Designing a Minibinder for the Rho-Binding Antiterminator

An aspartate on a helix, with acidic and hydrophobic neighbours, marks this site on the Rho-binding antiterminator of Gammaproteobacteria. Facing it are the strands of a 64-residue minibinder.

Target sequence: MSNILRCDLHDYLEIACLYQYQTTLVLSSGEQYSGVPKTTITKNRDGVKYEVLVVDCEGGQVKEIELLRLKSMHVETPHAKFTDVSFI

Starting binder: QPPSAELLQRKGNRRIFLYEANGREYLVVEENGRYRFKLFEDGRLVPLSEPPSPDVYRLVREAQ

All structures here are computer models, and the effects on binding are predicted from them, not measured. Each mutant is made from, and compared with, the best design so far, called the template. Mutations always refer to the binder.

Mutant 1. Binder L27, on the third strand, rests against target D11 and I15. Is L27Y worth synthesizing for tighter binding? Result: Yes, likely so; it is predicted to bind better, and L27Y enters the template. Tyrosine touches the same two residues. Its broad ring may cover them more fully, while its hydroxyl suits the polar surroundings.

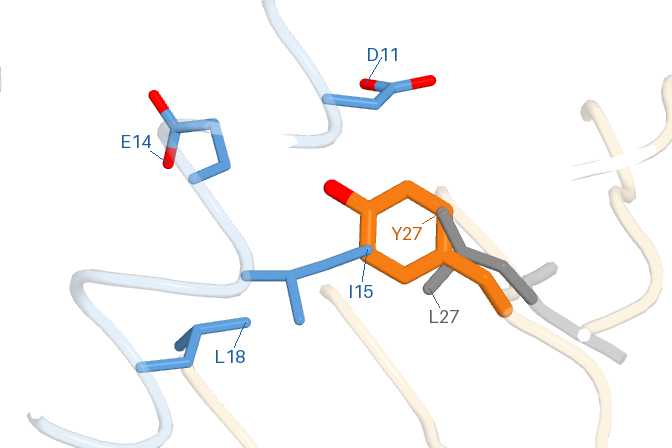
L27Y near target D11, E14, I15 and L18, with the old side chain gray, the new one orange and target residues blue. Only one of the repeated predictions is pictured each time, with dashes for its possible hydrogen bonds; the discussion ignores those that don't recur across predictions.

Mutant 2. Binder K38, on the fourth strand, touches target D8 and forms a salt bridge with D11. Does K38D gain or lose affinity relative to the template? Result: It loses a great deal of predicted affinity. The model cannot place this mutant with confidence. A carboxylate beside two target aspartates probably turns attraction into repulsion.

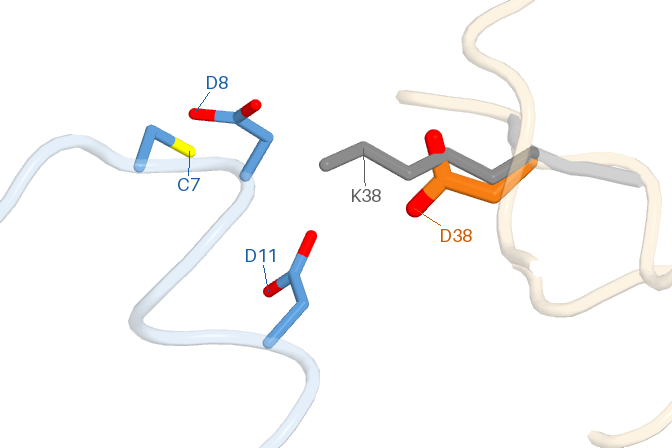
K38D laid onto the template's pose, near target C7, D8 and D11.

Mutant 3. Binder R36, also on the fourth strand, makes another salt bridge to target D11. If we make R36E, do we lose affinity? Result: Yes, predicted affinity falls sharply. Glutamate finds no lasting partner on the target, and a new hydrogen bond from binder Y27 to target E14 does not compensate. Again, like charges are the likely problem.

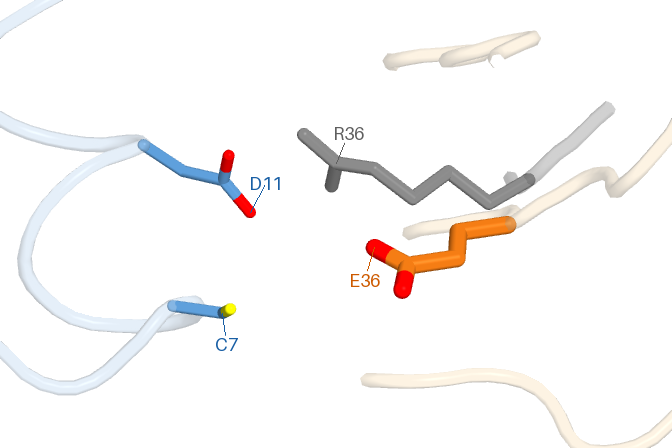
R36E with target C7 and D11.

Mutant 4. R36K puts lysine in place of that same arginine, the partner of target D11. Is this mutant going to bind worse? Result: No, it is expected to bind about equally, and the template keeps R36. Lysine preserves the salt bridge, and binder Y27 gains a hydrogen bond to target E14. Positive charge seems to matter more here than which residue supplies it.

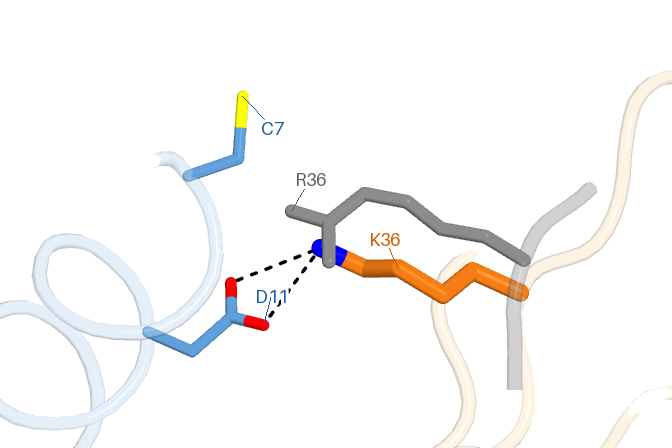
R36K with target C7 and D11.

Mutant 5. Binder R44, on the fifth strand, only grazes target Y12. Would R44K be worth making to tighten binding? Result: Probably not; predicted binding looks unchanged, so R44 stays. Lysine brushes target Y12 and K81, while binder L8 loses contact with target Y19. A conservative swap at the margin of the interface apparently matters little.

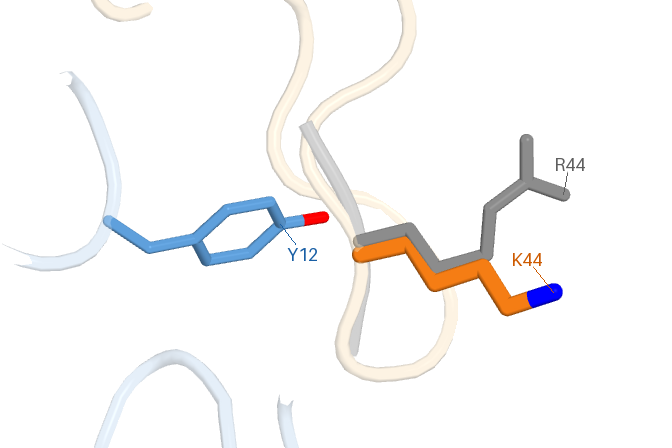
R44K beside target Y12.

Mutant 6. Binder Y27 lies against target D11 and I15. Does Y27E gain or lose affinity? Result: It loses heavily in the prediction. No reliable binding arrangement emerges. Glutamate would remove the ring from the hydrophobic target I15 and bring a negative charge close to D11 and E14, and either change could be costly.

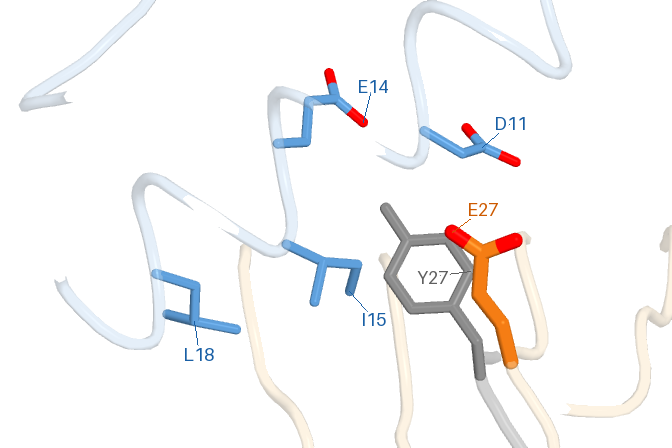
Y27E near target D11, E14, I15 and L18.

Mutant 7. Binder L18, on the second strand, lightly touches target Y19 and K81, and binder G43, in a loop, skims target K81 and F82. If we make L18Y and G43W together, do we lose affinity? Result: Yes, the computed loss is large. Binder Y18 stays in marginal contact, W43 settles against target F82 and T83, and binder L8 loses target Y19. The added bulk may disturb the fit, but neither mutation can be blamed individually.

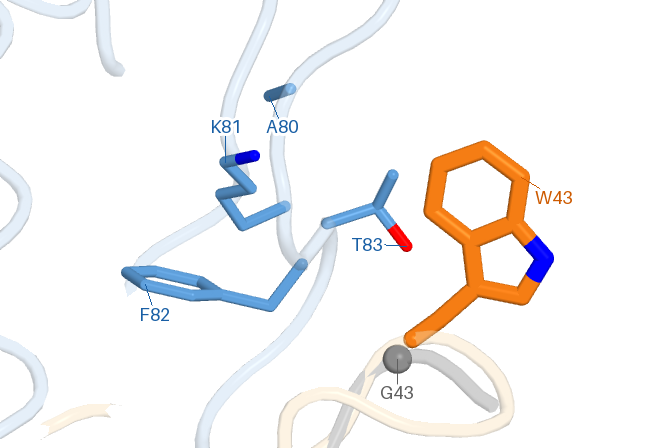
G43W near target A80, K81, F82 and T83.

Mutant 8. Binder F40, on the fourth strand, sits against target I15 and K81, while binder R44 grazes target Y12. Will the mutant with F40W and R44K bind worse? Result: Yes, it is predicted to bind much worse. W40 also reaches target F82, K44 still grazes Y12, and binder K11 gains a hydrogen bond to the backbone of target T40. However, binder L8, I16 and L45 lose their respective contacts with target Y19, L18 and D11. Since R44K alone is neutral, tryptophan is the likely cause, perhaps by wedging the surfaces apart.

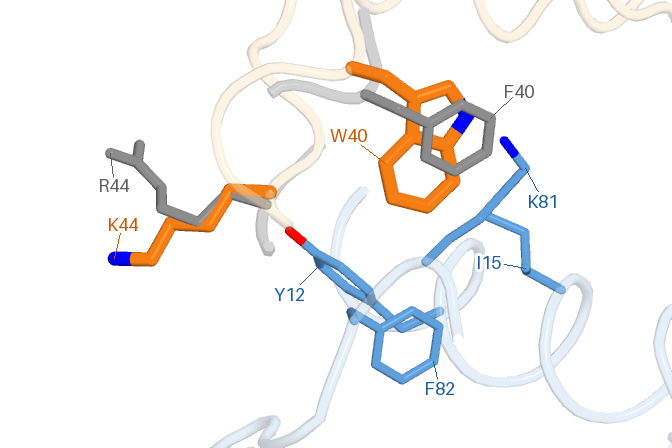
F40W and R44K with target Y12, I15, K81 and F82.

Mutant 9. Binder K38 touches target D8 and pairs with D11. Is K38L worth synthesizing for a tighter complex? Result: No, it is predicted to bind far worse. Leucine lies against target D11 with no salt bridge. Binder K11 gains hydrogen bonds to target T40, but binder L8 loses target Y19, and binder Q9 and I16 lose target L18. A greasy side chain may shield the aspartate from water while offering nothing in return.

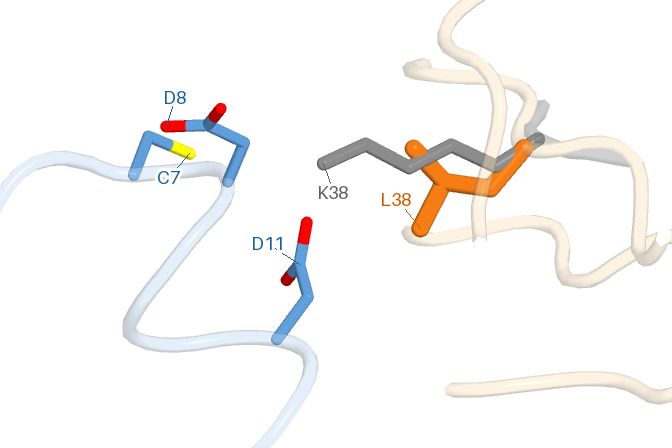
K38L near target C7, D8 and D11.

Mutant 10. Binder R14, on the second strand, forms a salt bridge with target E14. Does R14K gain or lose affinity? Result: Neither; modelled affinity is conserved, and the template keeps R14. Lysine makes the same salt bridge, suggesting that either long, basic side chain can serve this glutamate.

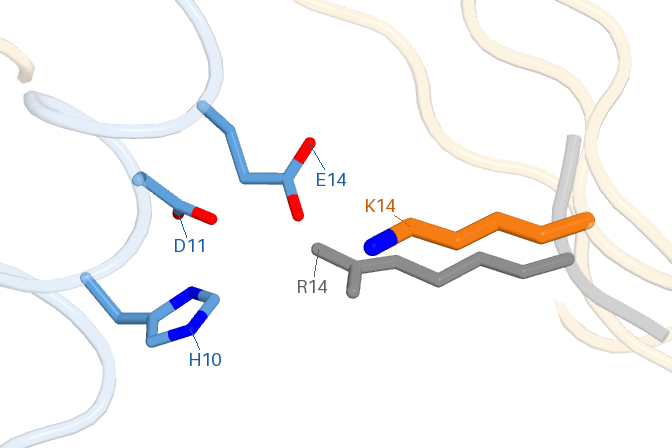
R14K with target H10, D11 and E14.

Mutant 11. Binder I16, on the second strand, leans on target L18, and loop residue G43 skims target K81 and F82. If we make I16T and G43L, do we lose affinity? Result: No, we gain predicted affinity, and both mutations enter the template. T16 keeps only a faint contact with target L18, L43 nestles against target F82, and binder K11 gains a hydrogen bond to the backbone of target T40. Leucine against an aromatic ring is a plausible source of the gain, although neither mutation is tested alone.

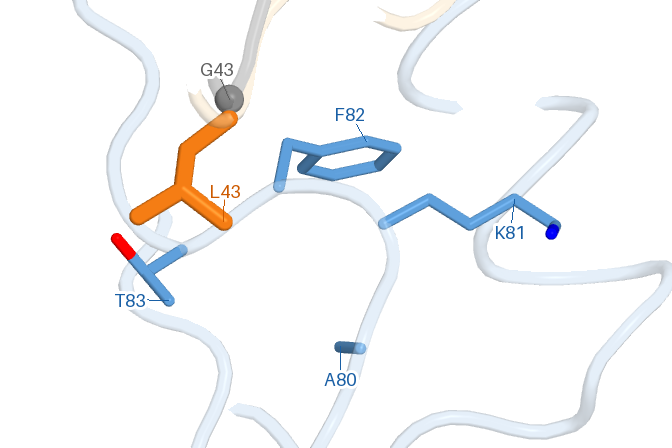
G43L near target A80, K81, F82 and T83.

Mutant 12. Binder L8, on the first strand, contacts target L18, while the binder's own L18 brushes target Y19 and K81. Is the mutant with L8V and L18F going to bind worse? Result: Yes, far worse by prediction. V8 and F18 keep the same partners, so the contacts do not explain the drop. Both this mutant and mutant 7 put a ring at binder position 18, but each carries a second mutation.

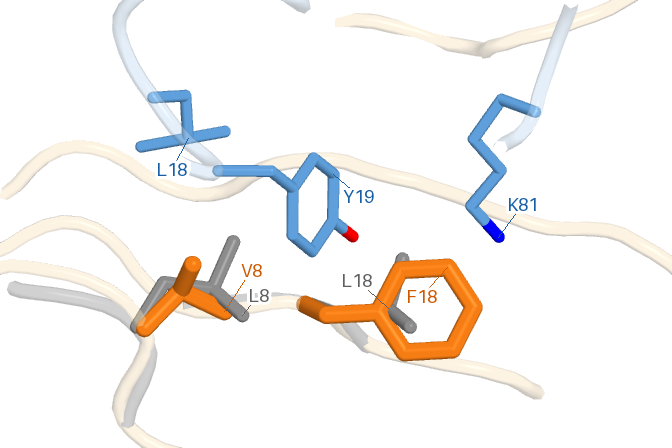
L8V and L18F, with the template laid onto the mutant's pose, near target L18, Y19 and K81.

Mutant 13. Binder E20, on the second strand, has no consistent contact with the target. Is E20R worth making for tighter binding? Result: Probably not; computed binding is about the same, and E20 stays. Arginine finds no partner either. Reversing a charge seems to have little effect when it lies away from the target.

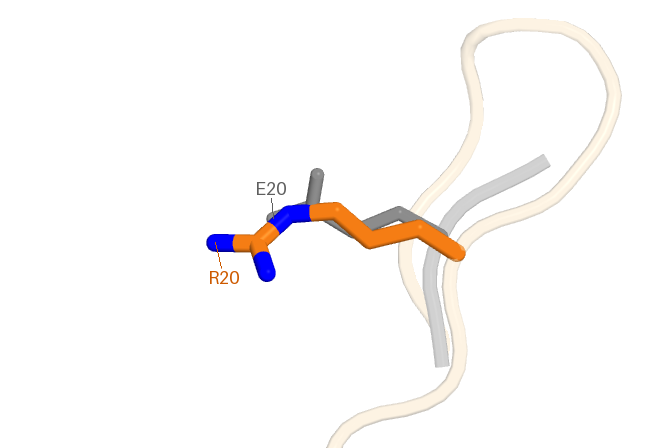
E20R, with no target residue close enough to be drawn.

Mutant 14. In the current template, binder K38 still forms its salt bridge with target D11. Does K38S gain or lose affinity? Result: It gains predicted affinity, and K38S joins the template. Serine makes only slight contact with D11. Binder K11 gains a salt bridge to target E14, while binder Q9 loses target L18. The bridge from position 38 is thus dispensable here, perhaps because binder R36 already pairs with D11. Small, polar serine may free up room without the repulsion of aspartate or the greasiness of leucine.

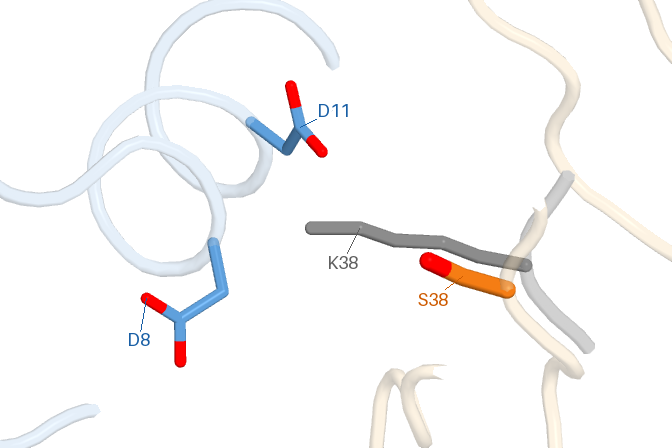
K38S with target D8 and D11.

Mutant 15. Binder L45, on the fifth strand, fits against target D11, Y12 and I15, and makes a backbone hydrogen bond to Y12. If we make L45F, do we lose affinity? Result: Yes, expected affinity drops steeply. The model gives no trustworthy placement for the mutant. The larger, rigid ring may not fit where leucine does, and could pull the backbone away from its hydrogen bond.

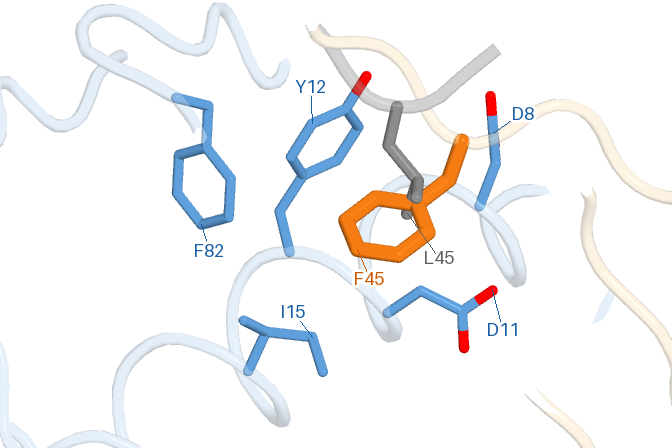
L45F near target D8, D11, Y12, I15 and F82.

Mutant 16. Y27Q replaces the binder ring that covers target D11 and I15 with an amide. Will it bind worse? Result: Yes, much worse in the model. Glutamine keeps both contacts and adds a hydrogen bond to D11, but binder R14 loses its salt bridge to target E14, and binder R36 loses target C7. Taken with the leucine, tyrosine and glutamate results, this suggests that position 27 needs a broad nonpolar surface more than a polar partner for D11.

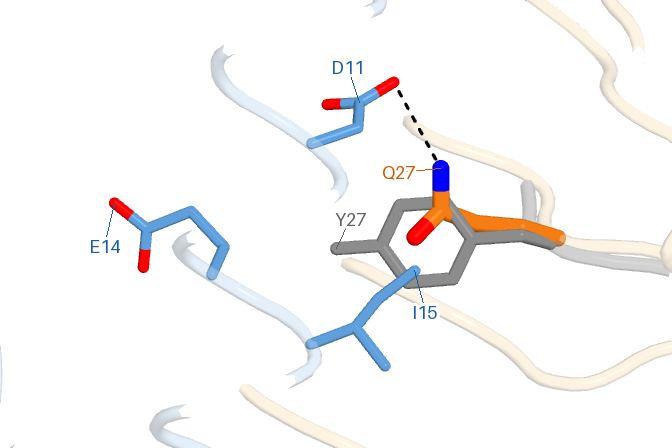
Y27Q with target D11, E14 and I15.

Mutant 17. Binder E25, on the third strand, forms a salt bridge with target K81, and binder S38 just reaches target D11. Is a mutant with E25S and S38P worth synthesizing for tighter binding? Result: No, its predicted binding is far worse. How it would sit on the target is uncertain. Serine cannot make the salt bridge, and proline tends to disrupt strands, so either mutation or both could be responsible.

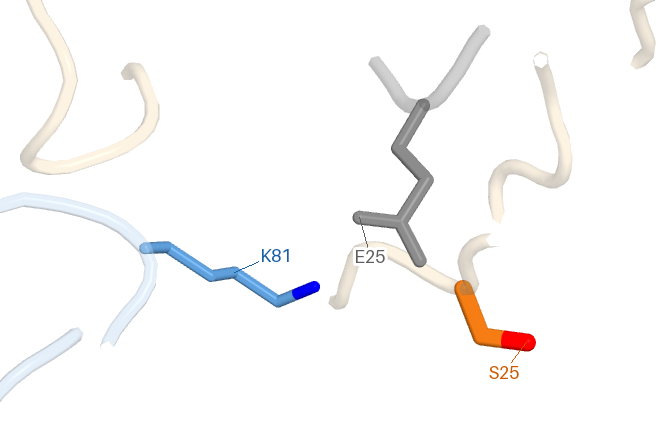
E25S laid onto the template's pose, beside target K81.

Mutant 18. Binder R36 now touches target C7 as well as pairing with D11. Does R36Y gain or lose affinity? Result: It suffers a large predicted loss. The model settles on no dependable complex. Tyrosine cannot form the salt bridge, which fits the inference from R36E and R36K that this position needs positive charge.

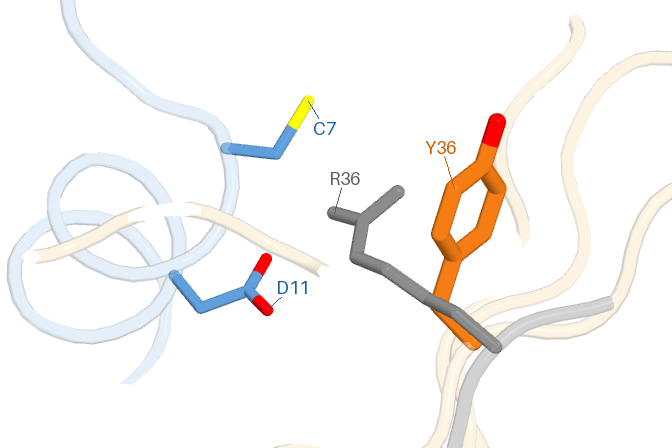
R36Y laid onto the template's pose, near target C7 and D11.

The best design overall is mutant 14, which carries I16T, L27Y, K38S and G43L. It is predicted to bind far better than the starting binder, and its interface is modelled with confidence.

Final binder: QPPSAELLQRKGNRRTFLYEANGREYYVVEENGRYRFSLFEDLRLVPLSEPPSPDVYRLVREAQ

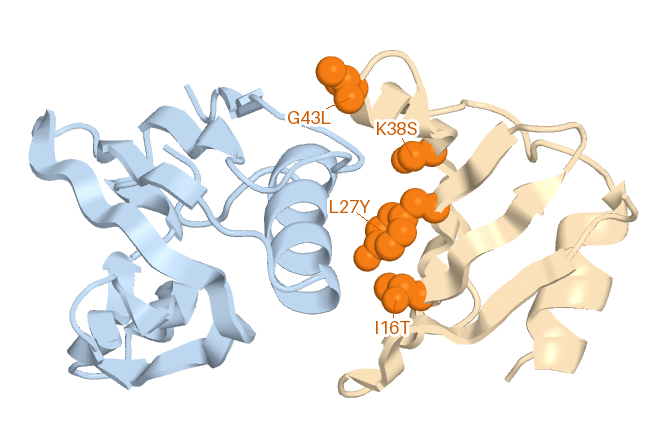
The final complex, with the target pale blue, the binder pale orange and the side chains that differ from the start as orange spheres.

What does this target want from a binder? The predictions favor a hydrophobic core ringed by complementary charges. Binder Y27, F40 and L45 converge on target I15, with tyrosine the best residue tried at 27 and L45 also holding target Y12. Binder L8 covers target L18, and L43 extends the patch to target F82 and T83, though its benefit is seen only together with I16T.

Around that core, the predictions favor arginine or lysine at binder position 36 for target D11, and at 14 for target E14. Binder K11 also engages target E14 and T40, and binder E25 pairs with target K81. Position 38 does best with a small, polar serine, while E20R and R44K make little difference.

The predictions argue against acidic residues at binder positions 27, 36 and 38, glutamine at 27, tyrosine at 36, leucine at 38, and larger side chains at 45 and probably 40. Rings at 18, tryptophan at 43, valine at 8, serine at 25 and proline at 38 are also suspect, although each appears only in a double mutant.